# What Emfourin Asks of a Three-Sided Grip

The target is emfourin from *Aureibaculum*, a protein inhibitor of the protease protealysin; the sequence used here may be one domain of it. The binder is a 94-residue helical minibinder, rich in arginine and lysine. Every structure and every outcome described below is computed, not measured, so whether any of these designs really binds is unknown.

Target: MFYNIHISGGFANIQREYEGKLDIDIQQKENLKKVLNNPNLVNENKNLTDAFVYDVKLNIDGKIYGATFNESTIPQEIVNLVDEIEKSTT

Starting binder: SSIKEELKEFKKILKEILREAEEMEDPEDREKAKEFLSDLYSIYRRAIRRGGSEERFERLLRRRLRRKRFRKSKVVKRILEEVLRRLRRRFRRQ

Structure prediction before any mutation:
């Protein structure tokens, strides 16, 4: 799987970008496709001051999946993916 | 609300530490401090808004500290110690 994830904002208005490859199992692939194709059923939240914005683009088996989340809408599957990526990179 | 007030007080502490961190000589140290403080505020907000407990905050924080960028960082250790010191002073005033 190829990924391009841009994280911006936060309390100190920072920018982080991750680009690369990650091997993931079939279960994780299906979970990621589901959350990127199905907008969070929890509605848009109010404007969050000092919140991170996550711009996520994944290439899974040759198909492009993308979505933008804020801290209140970001699915746990995406949080876990970002954590995994950040553990393996600098 | 009580949650909004807790966030406001935590934000004050982090702003004071951020101002001190921006005076660091090393640009990498300054950027790392900004990233950690931003992550710390985000973790705190997430912990208290979901009916969170101190345990949930500690679990999320420990996970974040395992990141290569923050693991074994003197800057992050200093900032975390300063945050904890300021939080303890607030509890003692009660």

The site on the target has three parts. One is a loop running from Gly10 to Ile14, with the aromatic Phe11 exposed on it. Beside it lie Arg16 and Phe52 on strands, and the loop residues Thr49, Asp50 and Glu71. The third part is a helix carrying Asp83, Glu86 and Lys87, followed by the chain's end at Thr89 and Thr90. Greasy, positive and negative patches sit close together, so a side chain that suits one may clash with its neighbor.

Each variant below is compared with the incumbent, the best design so far, which at first is the starting binder.

## Helix 3, facing Asp83

The first variant is Arg63Ile, on the binder's helix 3. It is predicted to be affinity-neutral, about level with the incumbent, which stays. Arg63 makes only marginal contact with the target's Asp83, and Ile63 has no lasting contact at all. Isoleucine cannot pair with an acid, but the modelled arginine was probably contributing little here to begin with.

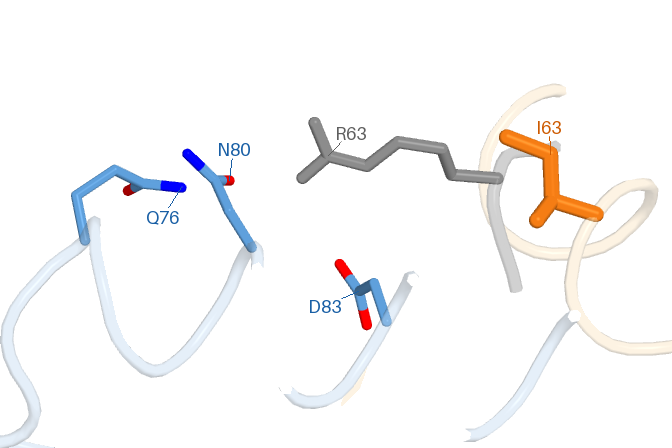
Close-up of Arg63Ile, with the old side chain in gray, the new one in orange, and the target's Gln76, Asn80 and Asp83 in blue. These views use one predicted model apiece and draw its polar contacts as dashes; the description keeps to bonds found in a majority of the models.

## Helix 1, over Phe11

Leu14Thr + Lys15Gln changes two neighbors on helix 1. Set against the incumbent, this variant is predicted to be a far weaker binder of the target, and it is not carried forward. In the incumbent, Leu14 and Lys15 both lie against the target's Phe11. With the changes, the model gives no trustworthy placement, so the new contacts cannot be read. Threonine is smaller and more polar than leucine, which may leave Phe11 poorly covered, but the pair does not show which change matters more.

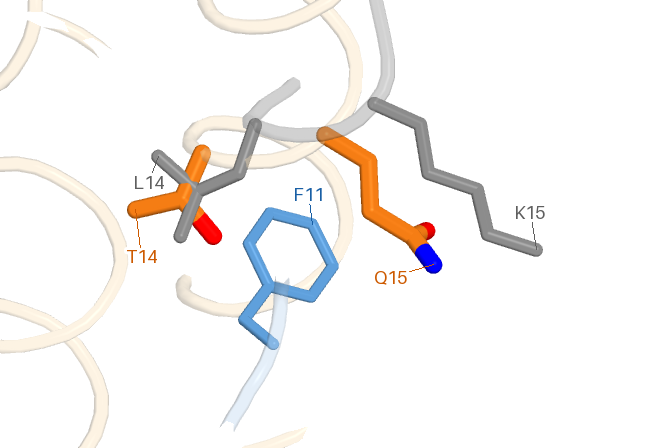
Close-up of Leu14Thr and Lys15Gln, with the target's Phe11.

## Helix 2 and the loop after helix 3, around Arg16

Glu35Arg + Arg67Tyr joins a change on helix 2 to one in the loop after helix 3. When both are applied, contact with the target is predicted to weaken plainly, and the incumbent stays. Glu35 rests on the target's Ile14. Arg35 keeps that contact, hydrogen-bonds to Tyr18 and forms a salt bridge with Glu86, but it also crowds Arg16 with a second positive charge. Arg67 had salt bridges to Asp83 and Glu86; Tyr67 merely lies against Glu86 and Lys87. Lost ionic pairing and new repulsion may both contribute, and the variant cannot separate them.

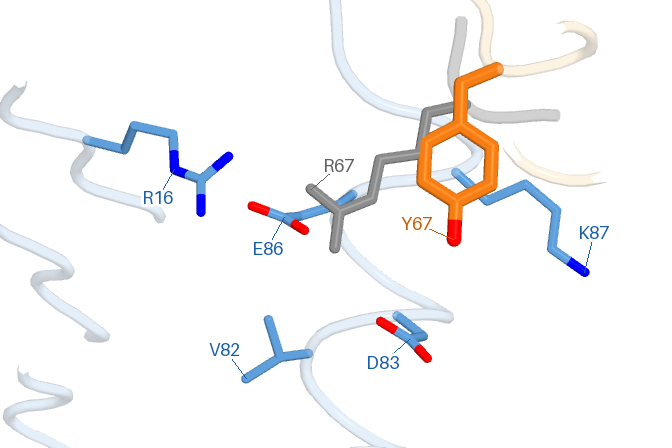
Close-up of Arg67Tyr, with the target's Arg16, Val82, Asp83, Glu86 and Lys87.

Glu35Lys tests the helix 2 position alone. It is predicted to be strongly affinity-reducing, and the incumbent is kept. Glu35 touches Ile14 in the incumbent; for Lys35 no dependable pose emerges, so its contacts are unknown. The likeliest reason is charge, since lysine, like arginine, would bring a positive group toward the target's Arg16.

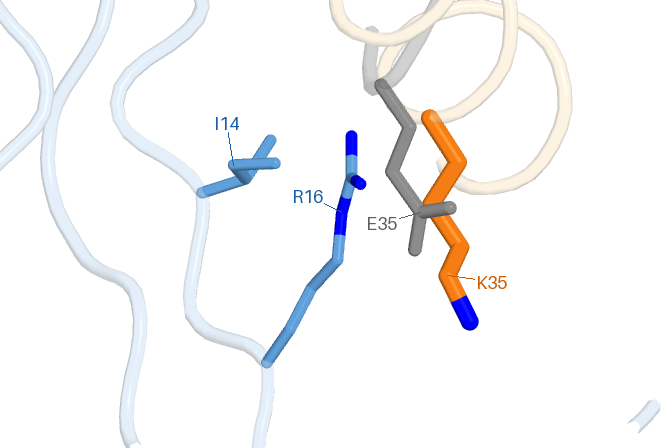
Close-up of Glu35Lys, with the target's Ile14 and Arg16.

Asp39Ser + Arg67Leu removes a charge from helix 2 and another from the loop. Compared with the incumbent, this variant is predicted to be a much weaker binder, and it is set aside. Asp39 forms a salt bridge with the target's Arg16, while Arg67 pairs with Asp83 and Glu86. Neither serine nor leucine carries a charge, so both pairings should go, although the model does not settle on a pose that would confirm it. The blame cannot be divided between the two.

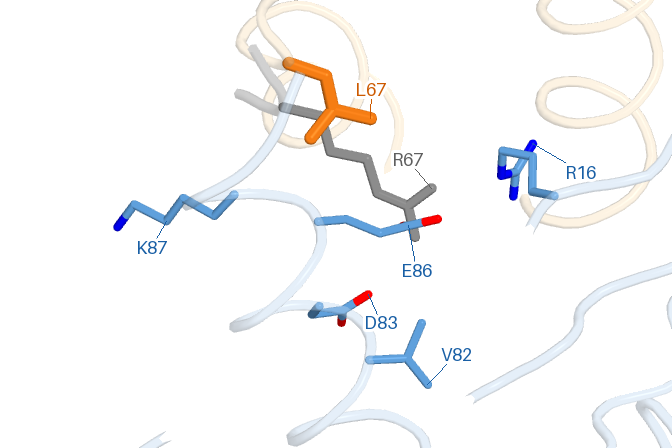
Close-up of Arg67Leu, with the target's Arg16, Val82, Asp83, Glu86 and Lys87.

## Helices 1 and 2 at the Gly10–Ile14 loop

Leu18Gly + Ser38Asp alters one residue on helix 1 and one on helix 2. With these applied, contact with the target is expected to weaken greatly, and the incumbent stands. Leu18 covers the target's Phe11 and Ala12. Ser38 nestles against Gly10, Ile14 and Phe52, and its side chain hydrogen-bonds to the backbone of Ala12. The changed interface is not modelled with confidence. Glycine has no side chain to cover Phe11, and aspartate brings a charge to a snug spot, so either change could plausibly do harm.

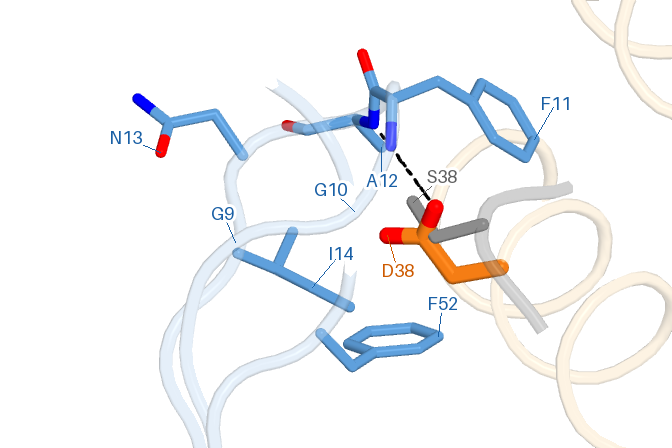
Close-up of Ser38Asp, with the target's Gly9, Gly10, Phe11, Ala12, Asn13, Ile14 and Phe52.

## The loop beside the target's chain end

Arg69Leu sits in the loop after helix 3. It is predicted to be affinity-enhancing by a plain margin and becomes the new incumbent. Arg69 has no lasting contact with the target, and Leu69 only grazes Thr90, so the position itself explains little. Elsewhere, the binder's Glu35 now forms a salt bridge with Arg16 and Arg64 forms one with Asp83, while Arg67 loses its own to Asp83. Removing one positive charge from an arginine-crowded stretch may ease repulsion there, though that is only an inference.

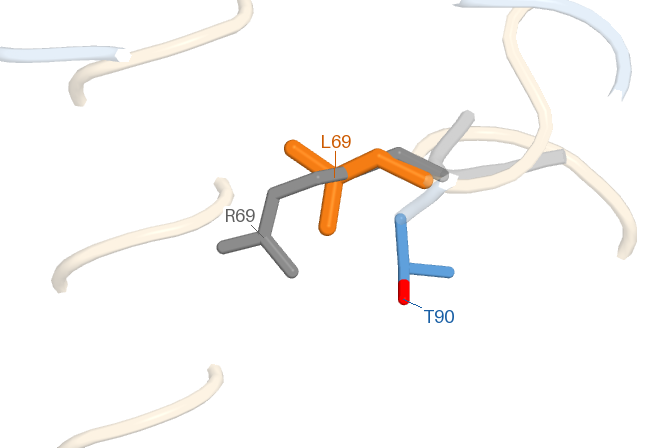
Close-up of Arg69Leu, with the target's Thr90.

## Helix 2 beside Phe52, and helix 1 beside Asp50

Ser42His lies on helix 2. Set against the incumbent, it is predicted to be a far weaker binder, and it is dropped. Ser42 fits against the target's Phe52 and hydrogen-bonds to Glu71. No reliable pose is available for His42. Histidine is much bulkier than serine, so it may simply not fit where the smaller side chain did.

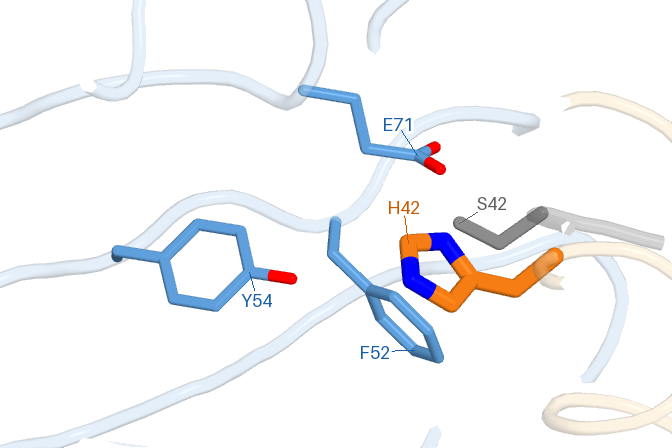
Close-up of Ser42His, with the target's Phe52, Tyr54 and Glu71.

Lys12Glu + Tyr41Val pairs a change on helix 1 with one on helix 2. When they are applied together, contact with the target is predicted to strengthen plainly, and the variant becomes the incumbent. Residue 12 has no lasting contact before or after. Tyr41 touches the target's Phe11 and Asp50; Val41 keeps Phe11 and gives up Asp50. The binder's Lys11 now lies against Asp50 and hydrogen-bonds to Thr49, and Glu35 settles against Arg16. Valine is smaller but still greasy, which may suit Phe11 while leaving room for Lys11. The two changes were not tested apart, so neither can claim the gain.

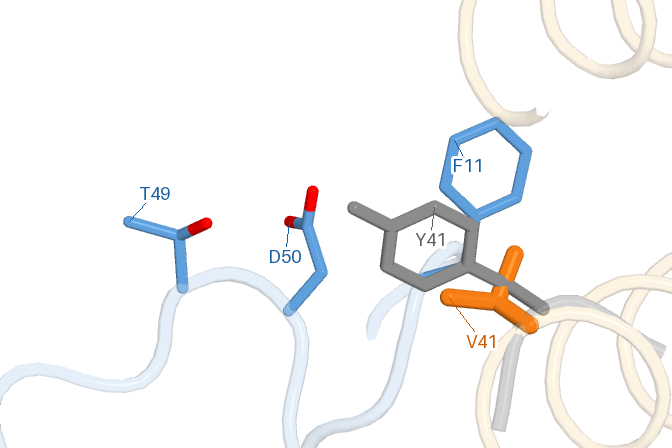
Close-up of Tyr41Val, with the target's Phe11, Thr49 and Asp50.

Lys15Arg returns to helix 1. It is predicted to be affinity-neutral, and the incumbent stays. Arg15 keeps the contact with the target's Phe11 that Lys15 had and adds a salt bridge with Asp50. That addition may bring little because the binder's Lys11 already serves the same acid.

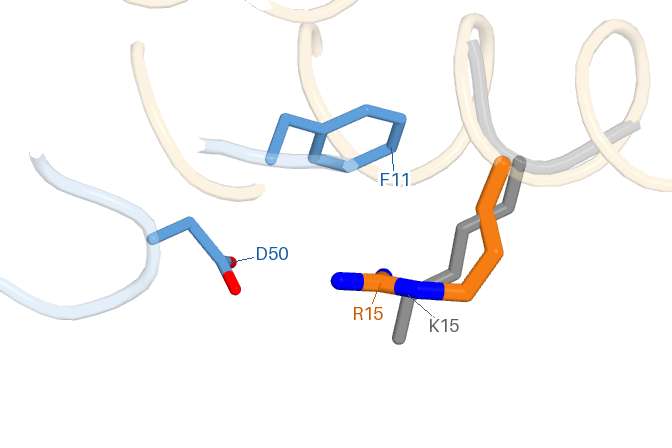
Close-up of Lys15Arg, with the target's Phe11 and Asp50.

Glu6Lys lies further back on helix 1. Measured against the incumbent, it is predicted to be an equivalent binder, and it is not carried forward. Neither side chain has a lasting contact with the target, so even a full reversal of charge appears to go unnoticed there.

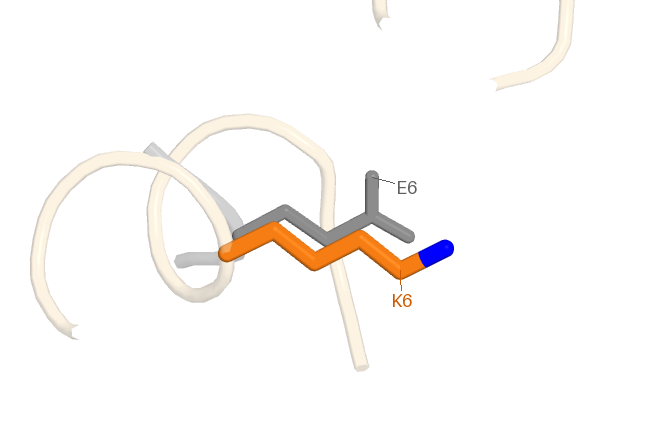
Close-up of Glu6Lys, with no target residue close enough to be drawn.

## The loop against Glu86 and the chain end

Lys8Arg + Lys68Ala combines helix 1 with the loop after helix 3. With both applied, contact with the target is predicted to weaken severely, and the incumbent remains. Residue 8 has no lasting contact either way. Lys68 lies along the target's Ser88, Thr89 and Thr90, and its backbone hydrogen-bonds to the backbone of Glu86. Ala68 reaches only Thr90, and nearby salt bridges from Arg64 to Asp83 and from Arg67 to Glu86 disappear. Alanine's short side chain may anchor this loop poorly, though Lys8Arg is not cleared by this pair.

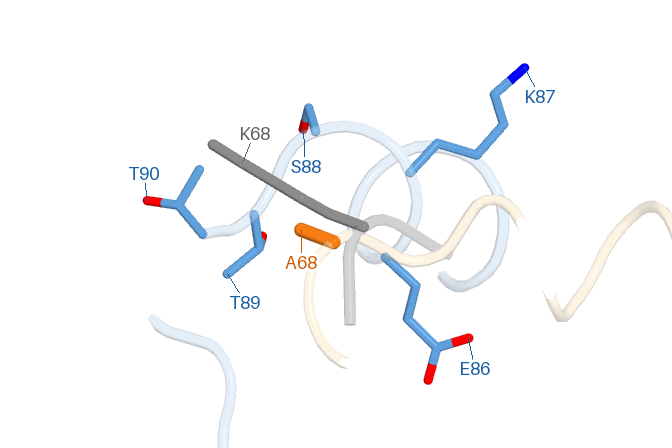
Close-up of Lys68Ala from the pair with Lys8Arg, with the target's Glu86, Lys87, Ser88, Thr89 and Thr90.

Lys15Arg + Lys68Ala puts the same loop change beside a different partner. It is predicted to be affinity-reducing, plainly so, and the incumbent holds. Arg15 again touches Phe11 and pairs with Asp50, but Ala68 loses all lasting contact with the target. The binder's Glu35 also comes away from Arg16, and Arg66 from Lys87. Because Lys15Arg alone is predicted to be neutral, the loss most likely traces to the missing lysine at 68.

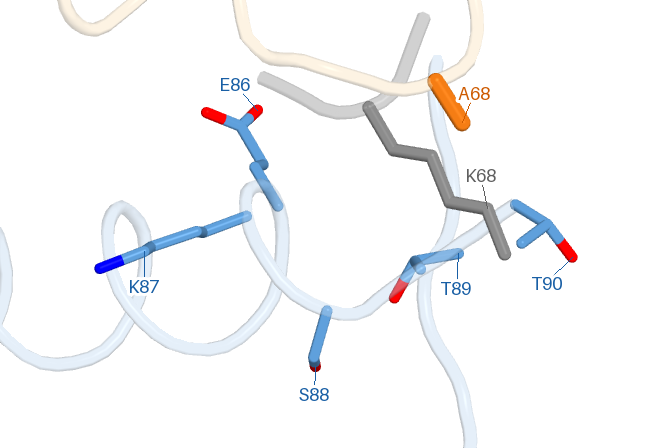
Close-up of Lys68Ala from the pair with Lys15Arg, with the target's Glu86, Lys87, Ser88, Thr89 and Thr90.

Phe70Tyr sits two residues further along the loop. Next to the incumbent, it is predicted to be a weaker binder, and it is left behind. Phe70 has no lasting contact with the target, whereas Tyr70 hydrogen-bonds to Arg16. In exchange, Arg67 loses its salt bridge with Glu86, Lys34 its contact with Ile14, and Arg66 its contact with Lys87. The added hydroxyl makes the ring more polar, and the new bond may not repay what shifts around it.

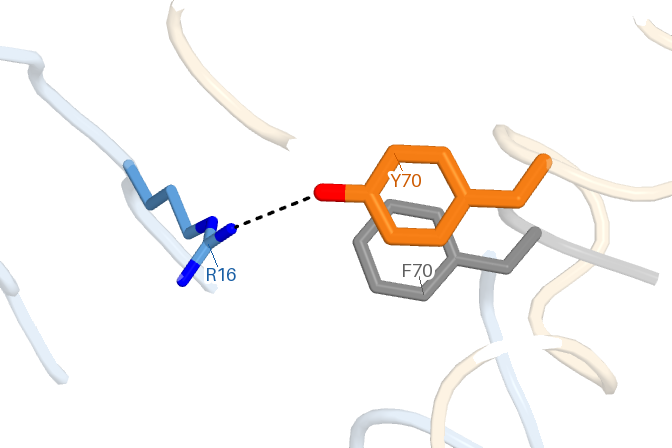
Close-up of Phe70Tyr, with the target's Arg16.

## Helices 3 and 4, behind the contact surface

Glu55Lys is on helix 3. When it is applied, contact with the target is predicted to hold at about the same strength, and the incumbent stays. Residue 55 does not touch the target in either form. Lys15 loses its contact with Phe11 and Lys68 its contact with Thr90, yet the predicted outcome barely registers this, and the contacts do not say why.

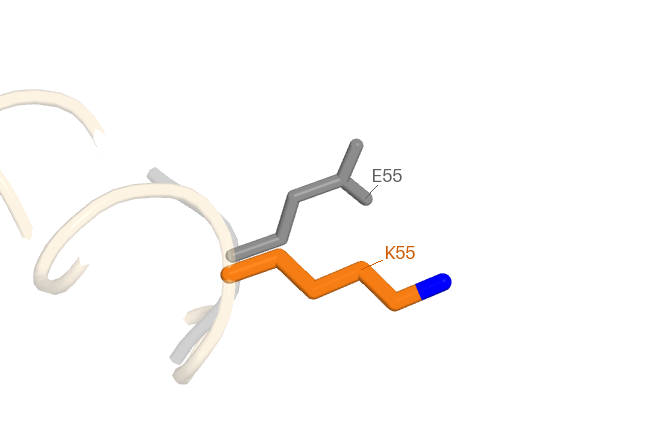
Close-up of Glu55Lys, with no target residue close enough to be drawn.

Val76Ala is on helix 4. It is predicted to be affinity-reducing, by a plain margin, and is not adopted. Neither side chain meets the target, but contacts elsewhere fade: Glu35 with Arg16, Arg64 with Asp83, and Arg66 with Lys87. Alanine is smaller than valine, so the binder's own packing may loosen, though the contacts alone cannot prove it.

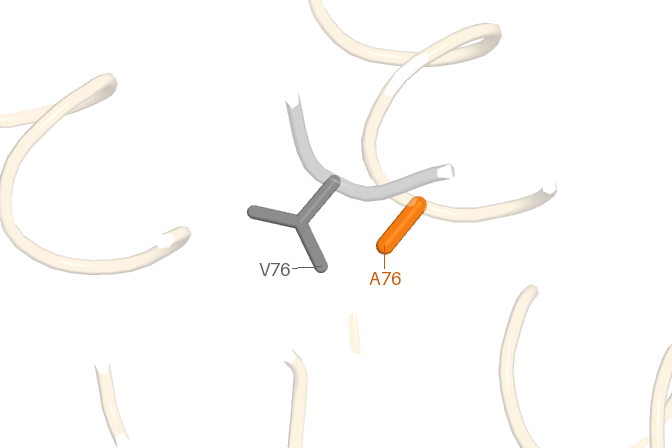
Close-up of Val76Ala, with no target residue close enough to be drawn.

## Arg16 and Glu86, from both sides

Asp39Leu + Arg67Tyr changes helix 2 and the loop together. Set against the incumbent, it is predicted to be a far weaker binder, and the incumbent stays. Asp39's salt bridge with the target's Arg16 gives way to a faint touch of Leu39 on Phe52. Arg67's salt bridge with Glu86 also goes; Tyr67 hydrogen-bonds to Asp83 and rests on Glu86 and Lys87 instead. Leucine cannot answer Arg16's charge, which probably costs binding, but the share due to Tyr67 is unknown.

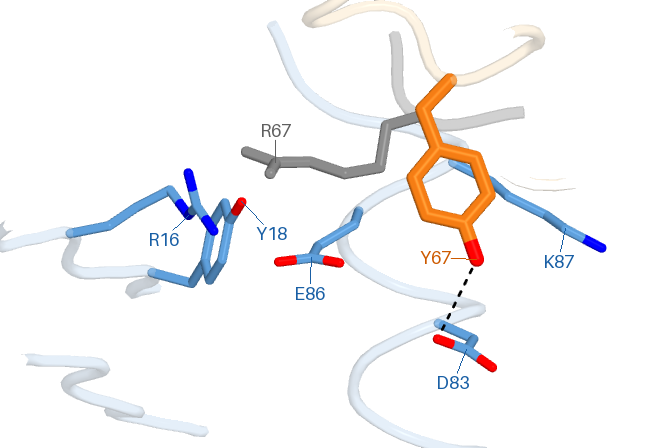
Close-up of Arg67Tyr from the pair with Asp39Leu, with the target's Arg16, Tyr18, Asp83, Glu86 and Lys87.

Glu54Val + Phe70Tyr joins helix 3 to the loop. With both in place, contact with the target is predicted to weaken plainly, and the incumbent is unchanged. Residue 54 has no lasting contact before or after, and Tyr70 now only brushes Arg16. Arg64 loses its salt bridge with Asp83, and Arg66 its contact with Lys87. Phe70Tyr is predicted to weaken binding by itself, so it may account for this result too; Glu54Val offers no visible rescue.

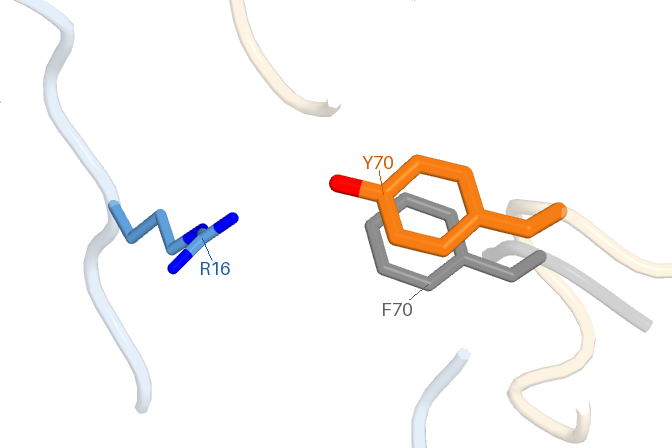
Close-up of Phe70Tyr from the pair with Glu54Val, with the target's Arg16.

## The best design

The overall best is the starting binder with Lys12Glu, Tyr41Val and Arg69Leu. It is predicted to bind far better than the start, through an interface modelled with confidence.

Final binder: SSIKEELKEFKEILKEILREAEEMEDPEDREKAKEFLSDLVSIYRRAIRRGGSEERFERLLRRRLRRKLFRKSKVVKRILEEVLRRLRRRFRRQ

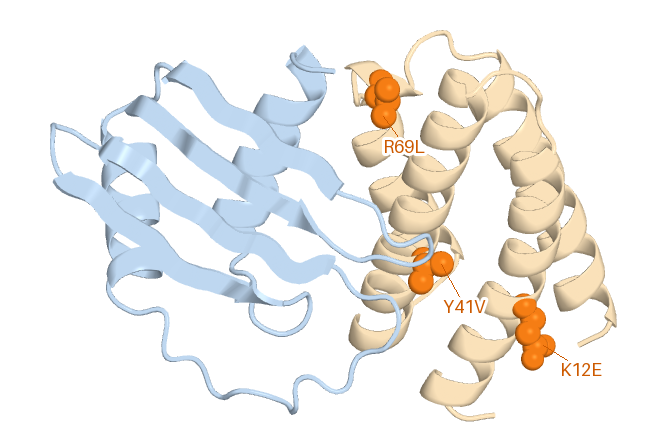
The whole final complex, with the target in pale blue, the binder in pale orange, and the side chains that differ from the start as orange spheres.

## What this target wants from a binder

The predictions favor a greasy cover over the target's Phe11. Leu14, Leu18, Leu37 and Val41 supply it, helped by the length of Lys15, where arginine serves equally well. Replacing Leu14 or Leu18 with something small or polar looks risky, though each was changed only alongside another residue.

Around Arg16, the predictions favor acids. Glu35 is the clearer case, since lysine alone there is predicted to do great harm. Asp39 points the same way, but it was never changed without Arg67. Near Phe52, position 42 favors a small serine over histidine, and Ser38 probably deserves the same care.

Against Asp83 and Glu86, positive side chains from Arg64 and Arg67 fit the charge, although Arg67 was never tested alone. Lys68 appears worth keeping for its hold on the chain end. Phe70 and Val76 also merit keeping, even though they do not touch the target in the best design. Leucine is favored over arginine at 69.

Positions 6 and 55 tolerate a reversed charge in these predictions, and Arg63 could be replaced in the starting design at little cost. The broad advice is to match charge to charge, keep Phe11 covered, avoid bulk beside Phe52, and check residues behind the interface before treating them as free to change.